# Fitting a nanobody to the helical face of an ArsR/SmtB regulator

The site in this study poses a problem of mixed chemistry. Small side chains and a proline lie near an exposed phenylalanine and a polar asparagine, with acidic and basic groups close by. A binder has to cover the nonpolar parts while leaving the polar ones with partners, whether protein or water. The target is an ArsR/SmtB family transcription factor from Photobacterium, possibly a single domain of it, and the binder is a nanobody (VHH).

Target sequence: MNTEQATTLFDSLSSGVRLDAWRLLVKAGFEGKVAGEMAREMDIAPNALSFHLKAMLHAGLVSVEQQGRFQRYRANIPVMMDLIAYLTENCCAGETDTECHPDKLSACCPDNRSKRN

Starting nanobody: QVQLVESGGGLVQAGGSLRLSCAASGADLSFLDMTWFRQAPGKEREFVAAVQSKSGSTTYLPSVKGRFTISRDNAKNTVYLQMSSLKPEDTAVYYCGGSEYVDDSDGDYEEYWGQGTQVTVSS

Predicted complex (target, then binder):
């Protein structure tokens, strides 16, 4: 992943609607959710949500499966994990012992508060 | 048969205002989720604004928020897009869209589109 790819993902997520859609799809897990079903749950016009989902698809945040008239969307969890890895690569000046994981970032980087304890 | 007809487009100077109208026939607008989209030359269609039929909630493209206002007049069966502080980048064909859920069917909905109205903002 490079800077241009990362900024594309961030631009897509910088909308309240797209961020809410992303979180809903993450919660839906492997099964995903049909676009119209999502629009009903989010109380948003279906064609407005469809526009946002297509933008997320083009950015690579989601995948779509055509099921007859329905479009089933799923969160692209691998691409999100790649983004997190990109943001945290070489953290703590590369002094991590084996890994710099999102759930271990506080262990990787020194506390930036000046304390004597 | 549902028809949506846009009007109110034209040429305007930067910083100016326009009001677009979308008149519906063949359906009661109060049951439709209404949207405005726009398409600049050589670009894909992009969402501009929406108003839900049930809640009346509105949403906007971030770049137009605070400058554009979507509203509806159910008595006239018409939805409006009031555009102010217009910029050259707002130049596009503006389309009115409508959608409604097909009963309690999970995820199924019908959508309708108008023919578009040209808005040109000169510097």
């Amino acid at each position: 992943m490079n800077t241009e790819q990362a900024t594309t993902l961030f631009d897509s997520l910088s909308s309240g609607v797209r961020l809410d859609a992303w979180r809903l799809l993450v919660k839906a897990g492997f099964e995903g959710k049909v676009a119209g079903e999502m629009a009903r749950e989010m109380d948003i016009a279906p064609n407005a949500l469809s526009f946002h989902l297509k933008a997320m698809l083009h950015a690579g945040l989601v995948s779509v499966e055509q099921q007859g008239r329905f479009q089933r969307y799923r969160a692209n969890i691998p691409v999100m994990m790649d983004l997190i890895a990109y943001l945290t690569e070489n953290c703590c000046a590369g002094e991590t012992d084996t890994e710099c994981h999102p759930d271990k970032l506080s262990a990787c980087c020194p506390d930036n508060r000046s304390k004597r304890n | 048969q549902v028809q949506l007809v846009e009007s109110g487009g034209g040429l305007v100077q930067a910083g100016g205002s326009l009001r677009l109208s979308c008149a519906a026939s063949g359906a009661d607008l109060s049951f439709l989720d209404m949207t405005w989209f726009r398409q600049a030359p050589g670009k894909e269609r992009e969402f501009v604004a929406a108003v839900q039929s049930k809640s009346g909630s509105t949403t906007y493209l971030p770049s137009v928020k605070g400058r554009f206002t979507i509203s509806r007049d159910n008595a006239k069966n018409t939805v409006y897009l009031q555009m102010s502080s217009l910029k050259p980048e707002d130049t596009a064909v503006y389309y009115c869209g409508g959608s409604e859920y097909v009963d309690d069917s999970d995820g199924d909905y019908e959508e309708y589109w108008g023919q578009g109205t040209q808005v040109t903002v000169s510097s």

All structures and binding effects described here are predictions, and none has been measured. Residues are numbered sequentially along each chain, without an antibody numbering scheme.

In the starting model, the nanobody's framework residues Phe37, Glu46 and Phe47 lie against the target's Phe51. Of the three binding loops, CDR1 meets target residues Ala45 to Asn47, CDR2 reaches Asp43, and the acidic CDR3 extends toward Arg40 and Arg69. Each round alters the working design, meaning the best one so far, and is judged against it.

## Round 1. D33T + Y101F

The binder's Asp33, in CDR1, rests on the target's Ala45 and Pro46. Tyr101, in CDR3, lies against target Arg40 and Pro46 and hydrogen bonds to the Arg40 backbone. With threonine and phenylalanine in their places, the modelled interface deteriorates, and the pair is dropped.

The variant has no reliable pose from which to read contacts. Phenylalanine keeps the ring but lacks the hydroxyl, so a lost hydrogen bond is one possible cause. Removing the charge at position 33 is another.

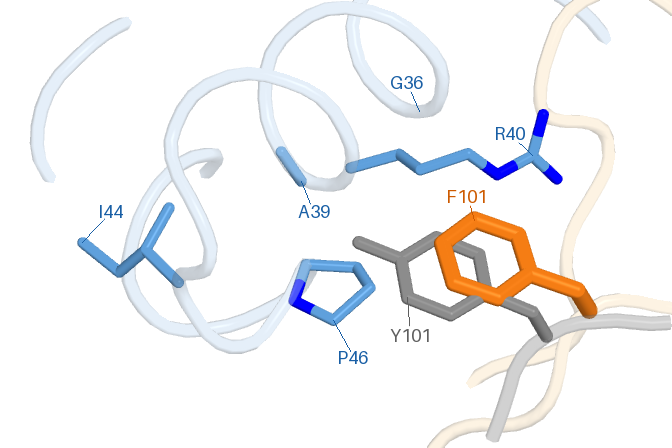
Y101F near target Gly36, Ala39, Arg40, Ile44 and Pro46, with the old side chain in gray, the new one in orange and the target's residues in blue. Only one of the repeated predictions is pictured each time, with dashes for its possible hydrogen bonds; some don't hold up in repeat predictions, and the text doesn't count them.

## Round 2. S105Y

Ser105, in the binder's CDR3, only grazes the target's Arg40. Replacing it with tyrosine leaves the score essentially level, so serine stays.

The tyrosine is just as marginal a neighbor of Arg40. A large ring presumably adds little unless the backbone directs it toward a surface it can cover.

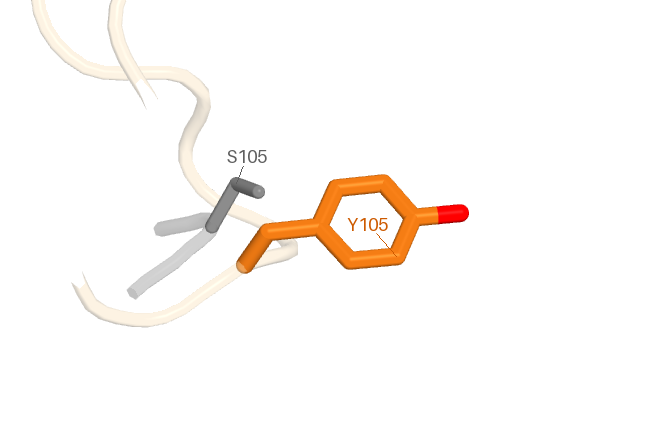
S105Y, with no target residue close enough to be drawn.

## Round 3. G98V + E110G

Both replacements fall in the binder's CDR3, where Gly98 sits at the fringe of the target's Asn47 and Glu110 forms a salt bridge with target Arg69. The variant is inferior by the score and is set aside.

Its placement on the target is uncertain. Valine adds a branched side chain where there was none, while glycine removes a charge and loosens the backbone. Either could unsettle the loop.

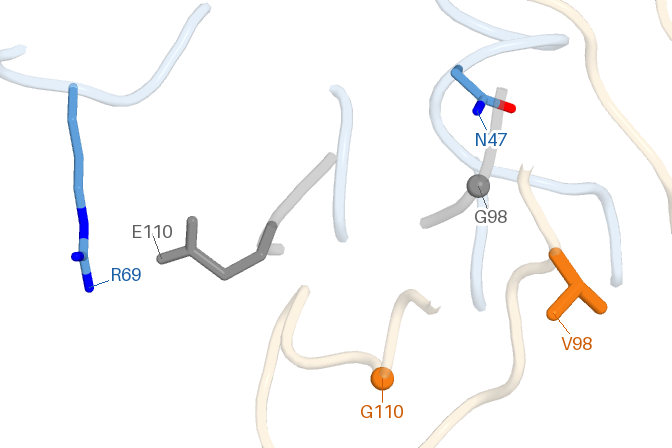
G98V + E110G, shown with target Asn47 and Arg69.

## Round 4. S99Y + S105W

The binder's Ser99 sits against the target's Pro46, whereas Ser105 hardly reaches Arg40. Making both CDR3 residues aromatic causes the modelled interface to deteriorate, and neither is kept.

No dependable pose emerges. Since position 105 has already accepted tyrosine, crowding at position 99 is the likelier explanation, although tryptophan is larger still and cannot be cleared.

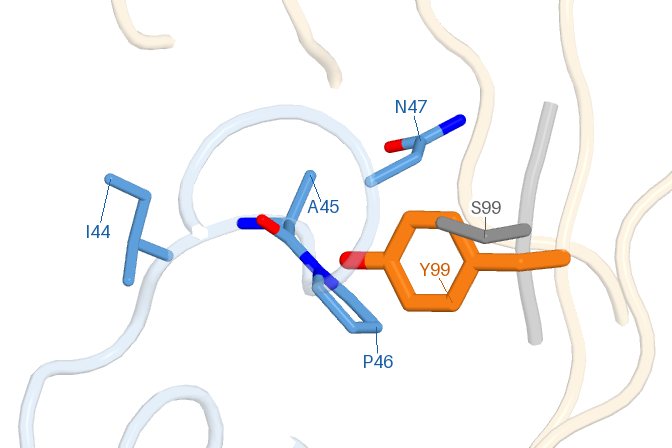
S99Y beside target Ile44, Ala45, Pro46 and Asn47.

## Round 5. S55R + S99K

In CDR2, the binder's Ser55 hydrogen bonds to the target's Asp43, and in CDR3 Ser99 touches Pro46. Arginine and lysine at these positions give a design that is inferior by the score, and both serines remain.

The model cannot place this variant with confidence. Arginine near aspartate looks attractive on paper, but a long side chain may overshoot a partner that serine already reaches. Lysine may also be too large for the space beside Pro46.

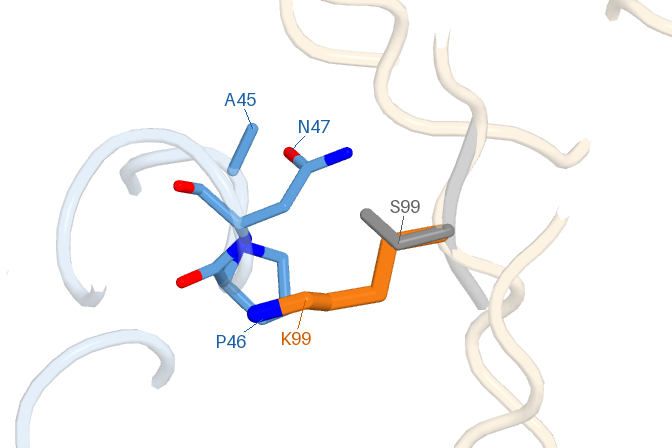
S99K laid onto the earlier design's pose, with target Ala45, Pro46 and Asn47.

## Round 6. D33L

The binder's Asp33, which lies on target Ala45 and Pro46, now changes alone, to leucine. The modelled interface deteriorates, so aspartate is retained.

Here the cost belongs to a single position, though there is no trustworthy pose to explain it. Nonpolar neighbors evidently do not guarantee that a nonpolar residue will fit. Aspartate may help through its charge or by shaping the nanobody's loops, which would also fit the result with threonine in round 1.

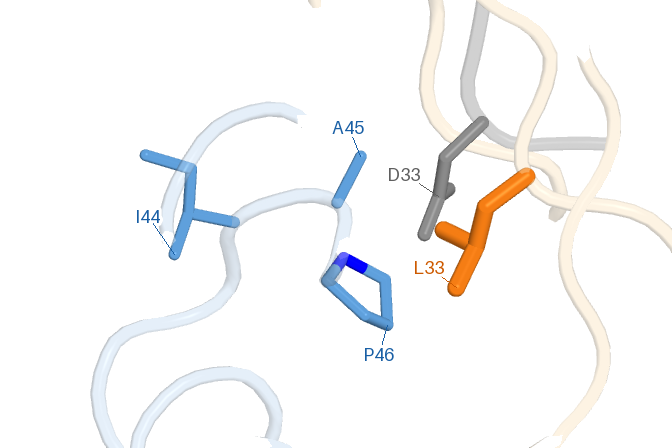
D33L next to target Ile44, Ala45 and Pro46.

## Round 7. D106R + Y109N

Asp106 of the binder's CDR3 presses against the target's Glu37, bringing like charges together. Tyr109 covers target Gly36 and Pro46. By the score, the double replacement is inferior, and it goes no further.

The new contacts cannot be read reliably. Arginine should relieve the repulsion, but asparagine gives up a broad aromatic surface, and that loss may outweigh any benefit.

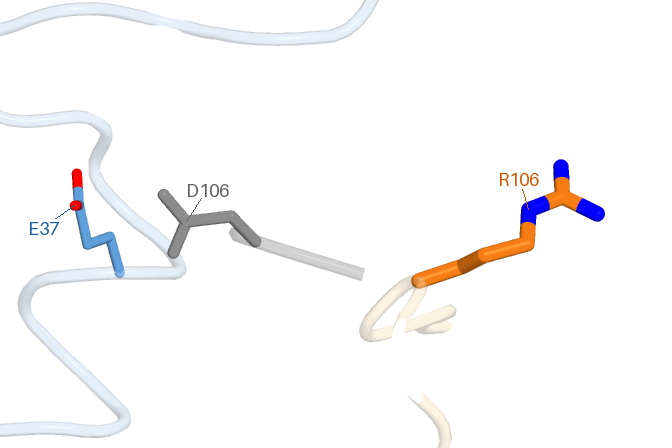
D106R laid onto the earlier design's pose, with target Glu37.

## Round 8. D106Y

This time the binder's Asp106, the acid beside target Glu37, becomes tyrosine while Tyr109 is left in place. The score is about the same, and the working design is still the starting sequence.

The pose is again uncertain, so no new contact can be claimed. Simply removing the like charge does not appear to be enough for a gain.

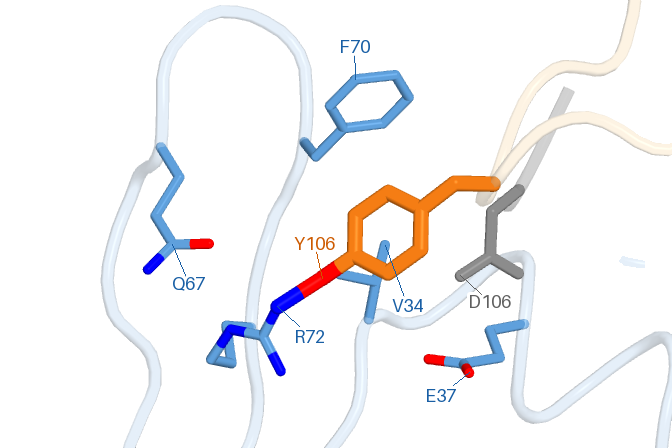
D106Y among target Val34, Glu37, Gln67, Phe70 and Arg72.

## Round 9. D104E

The binder's Asp104, in CDR3, makes only glancing contact with the target's Arg40. Glutamate keeps the charge and adds a methylene group. The modelled interface improves, and D104E enters the working design.

Glu104 now has a backbone hydrogen bond with Arg40. The binder's Asp106 leaves target Glu37 for Phe70, its Asp108 settles against Arg69, and its framework Arg45 meets Phe51. The benefit may therefore come from a wider adjustment of the pose, including relief of the acid pairing, as well as from longer reach.

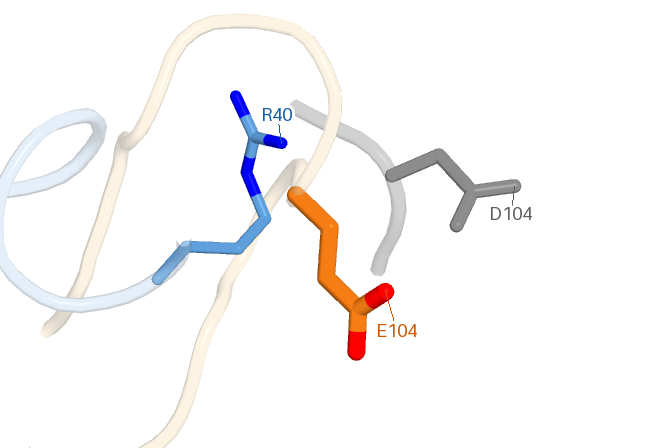
D104E beside target Arg40.

## Round 10. G97R + E104P

The binder's Gly97, at the base of CDR3, lies just within reach of target Asn47, and Glu104 has its backbone hydrogen bond with Arg40. With arginine and proline here, the modelled interface deteriorates sharply. The pair is rejected.

No convincing pose is found. Proline restricts the backbone and removes both the amide hydrogen and the acid, while arginine demands much more room than glycine. Either could account for the loss.

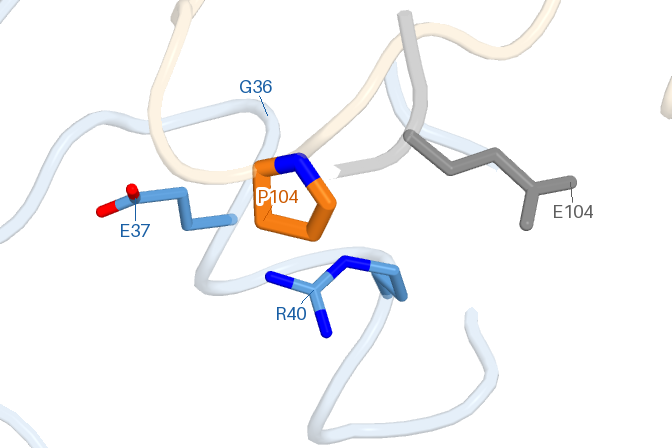
E104P laid onto the earlier design's pose, with target Gly36, Glu37 and Arg40.

## Round 11. Q52F + E104D

In the working design, the binder's CDR2 residue Gln52 touches target Asp43 and Ile44 and hydrogen bonds to Asp43 and the Ala45 backbone. It becomes phenylalanine, while Glu104, bonded to Arg40, returns to aspartate. The result is far inferior by the score and is discarded.

The variant's pose is unresolved. Undoing the gain of round 9 probably explains part of the drop, and a rigid ring may also fit poorly against Asp43 and the neighboring backbone.

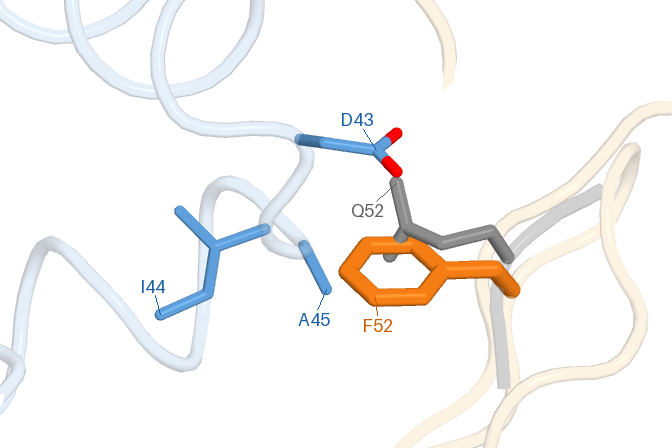
Q52F with target Asp43, Ile44 and Ala45.

## Round 12. S57H + Y101L

Ser57, in the binder's CDR2, brushes the target's Asp43. Tyr101 now lies across target Gly36, Arg40 and Pro46, hydrogen bonding to the backbones of Gly36 and Arg40. Histidine and leucine make the modelled interface deteriorate severely, and neither is adopted.

Without a credible pose, the cause must be inferred. Leucine lacks both the ring and the hydroxyl of a well-connected residue, making it the stronger suspect, though histidine is not tested alone.

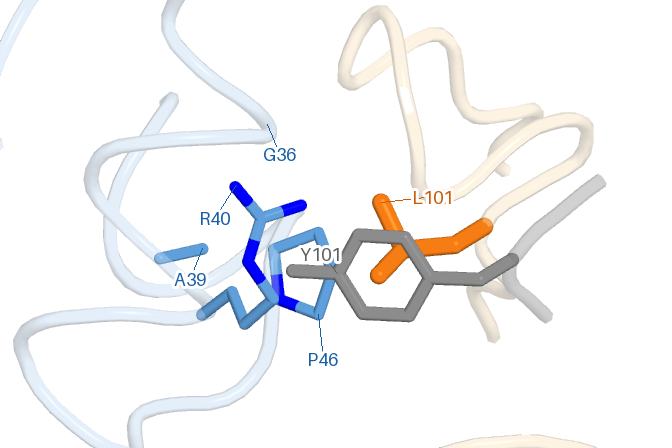
Y101L near target Gly36, Ala39, Arg40 and Pro46.

## Round 13. E110R

The binder's Glu110 forms a salt bridge with the target's Arg69, and arginine reverses its charge. The score scarcely moves, and glutamate stays.

Arg110 sits near Arg69, so an attraction has become a potential repulsion at no evident cost. This pairing may be exposed enough for water to screen it. The result also casts suspicion on G98V in round 3, without proving it responsible.

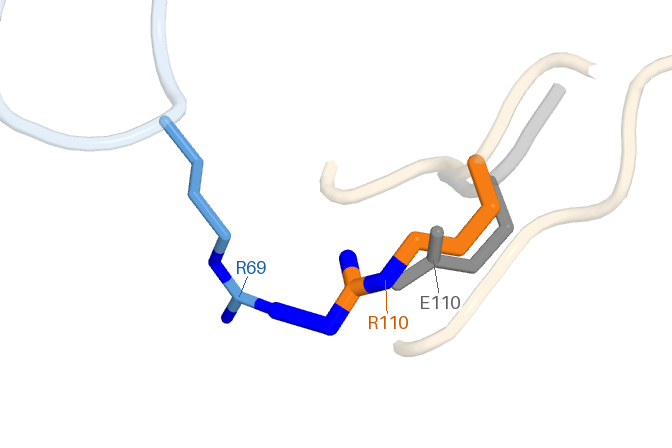
E110R beside target Arg69.

## Round 14. S57K + E111D

The binder's Ser57 has only slight contact with target Asp43, while Glu111, in CDR3, rests against target Asn47. With lysine and aspartate, the design is superior by the score, and both are carried forward.

Lys57 hydrogen bonds to the backbone of Asp43. The shorter Asp111 largely withdraws from Asn47, and the binder's Tyr101 no longer packs against Gly36. Lysine's reach to the backbone is a plausible source of the gain, but the two replacements cannot be separated.

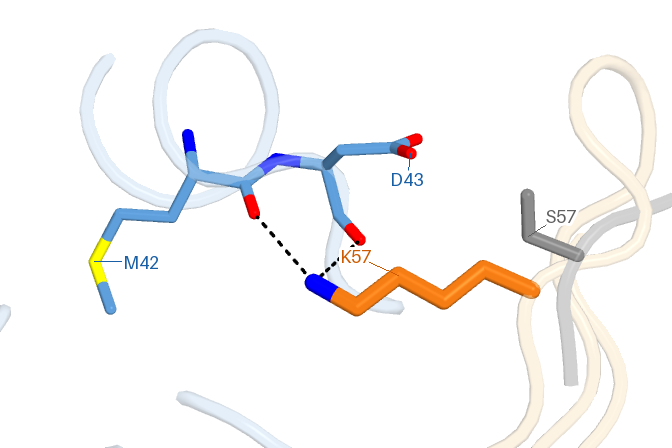
S57K with target Met42 and Asp43.

## Round 15. Q52A + D106E

The binder's Gln52 touches target Asp43 and Ile44, with hydrogen bonds to Asp43 and the Ala45 backbone, and Asp106 lies on target Phe70. One is trimmed to alanine and the other lengthened to glutamate. The modelled interface improves, and the working design takes both.

Ala52 keeps only its contact with Asp43, and Glu106 merely skims Val34, Glu37 and Phe70. The binder's Lys54 newly meets target Arg40. These contacts do not readily explain the gain. A smaller residue may let CDR2 settle more comfortably, in keeping with the poor showing of the phenylalanine variant, but neither replacement is isolated.

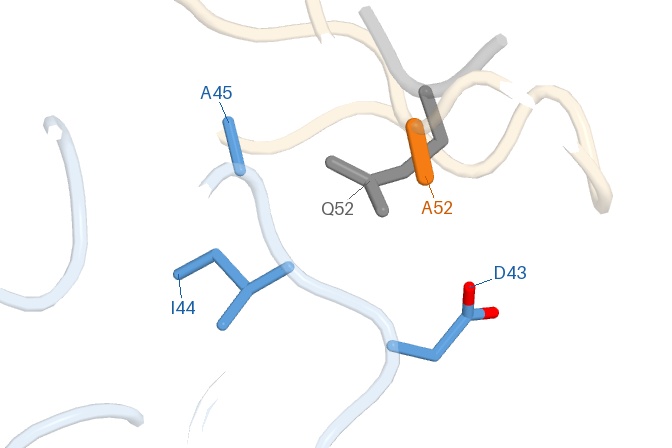
Q52A with target Asp43, Ile44 and Ala45.

## Round 16. S105D

The binder's Ser105 now lies at the edge of target Glu37. Changing it to aspartate makes no appreciable difference to the score, and the replacement is not kept.

Asp105 remains almost clear of Glu37, and the binder's Lys54 loses its contact with Arg40. As with tyrosine in round 2, the side chain probably faces mostly solvent.

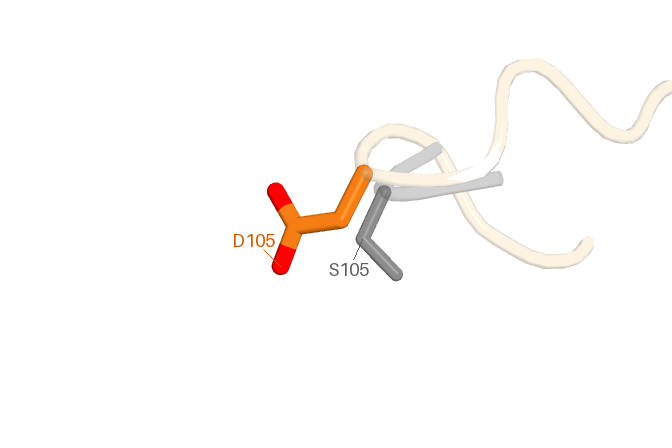
S105D, with no target residue near enough to be shown.

## Round 17. G98N + D111S

The binder's Gly98 and Asp111, toward opposite ends of CDR3, both make faint contact with the target's Asn47. Asparagine and serine yield a design that is markedly inferior by the score, so the working design stands.

Both new residues remain peripheral to Asn47, and the contacts do not explain the loss. Glycine may permit a loop shape that neither asparagine nor valine supports, or the acid at position 111 may matter.

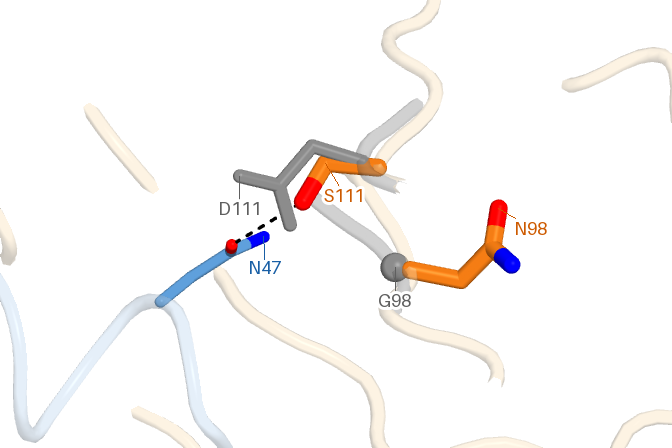
G98N + D111S around target Asn47.

## The resulting design

The best design overall is the one from round 15, carrying Q52A + S57K + D104E + D106E + E111D. It is far superior to the start by the score, and its predicted interface is moderately confident.

Final nanobody: QVQLVESGGGLVQAGGSLRLSCAASGADLSFLDMTWFRQAPGKEREFVAAVASKSGKTTYLPSVKGRFTISRDNAKNTVYLQMSSLKPEDTAVYYCGGSEYVDESEGDYEDYWGQGTQVTVSS

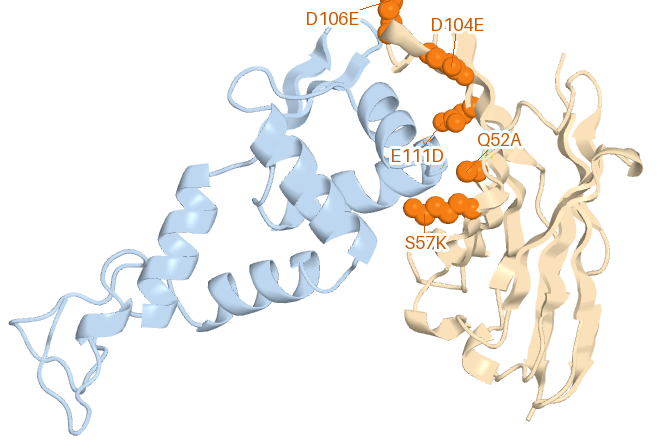
The whole final complex, with the target in pale blue, the binder in pale orange and the side chains that differ from the start as orange spheres.

## What this target wants from a binder

The predictions favor keeping a closely fitted center. The binder's Asp33, Ser99, Tyr101 and Tyr109 surround target Pro46, and the two tyrosines also hydrogen bond to the target, Tyr101 to the Gly36 backbone and Tyr109 to Ser50. The binder's Thr35 hydrogen bonds to target Asn47, and its framework Phe37 and Phe47 cover target Phe51, although these three residues are never varied.

Around that center, the models favor polar side chains of suitable length. Glutamate at binder position 104 is the only replacement shown to help by itself, and in the final model it forms a salt bridge with target Arg40. The binder's Asp108 pairs with target Arg69. In CDR2, the favored combination is a small Ala52, Ser55 bonded to target Asp43, and a long Lys57, which in the final model reaches the Met42 backbone. Position 105 accepts tyrosine or aspartate and position 110 accepts a charge reversal, with no predicted gain from either site.

The predictions argue against leucine at binder position 33. They also discourage enlarging Gly97, Gly98 or Ser99, replacing either central tyrosine, and putting a ring at 52 or proline at 104, though these warnings all rest on paired replacements. Overall, they favor preserving the small residues and tyrosines at the center while adjusting side-chain length along the charged rim.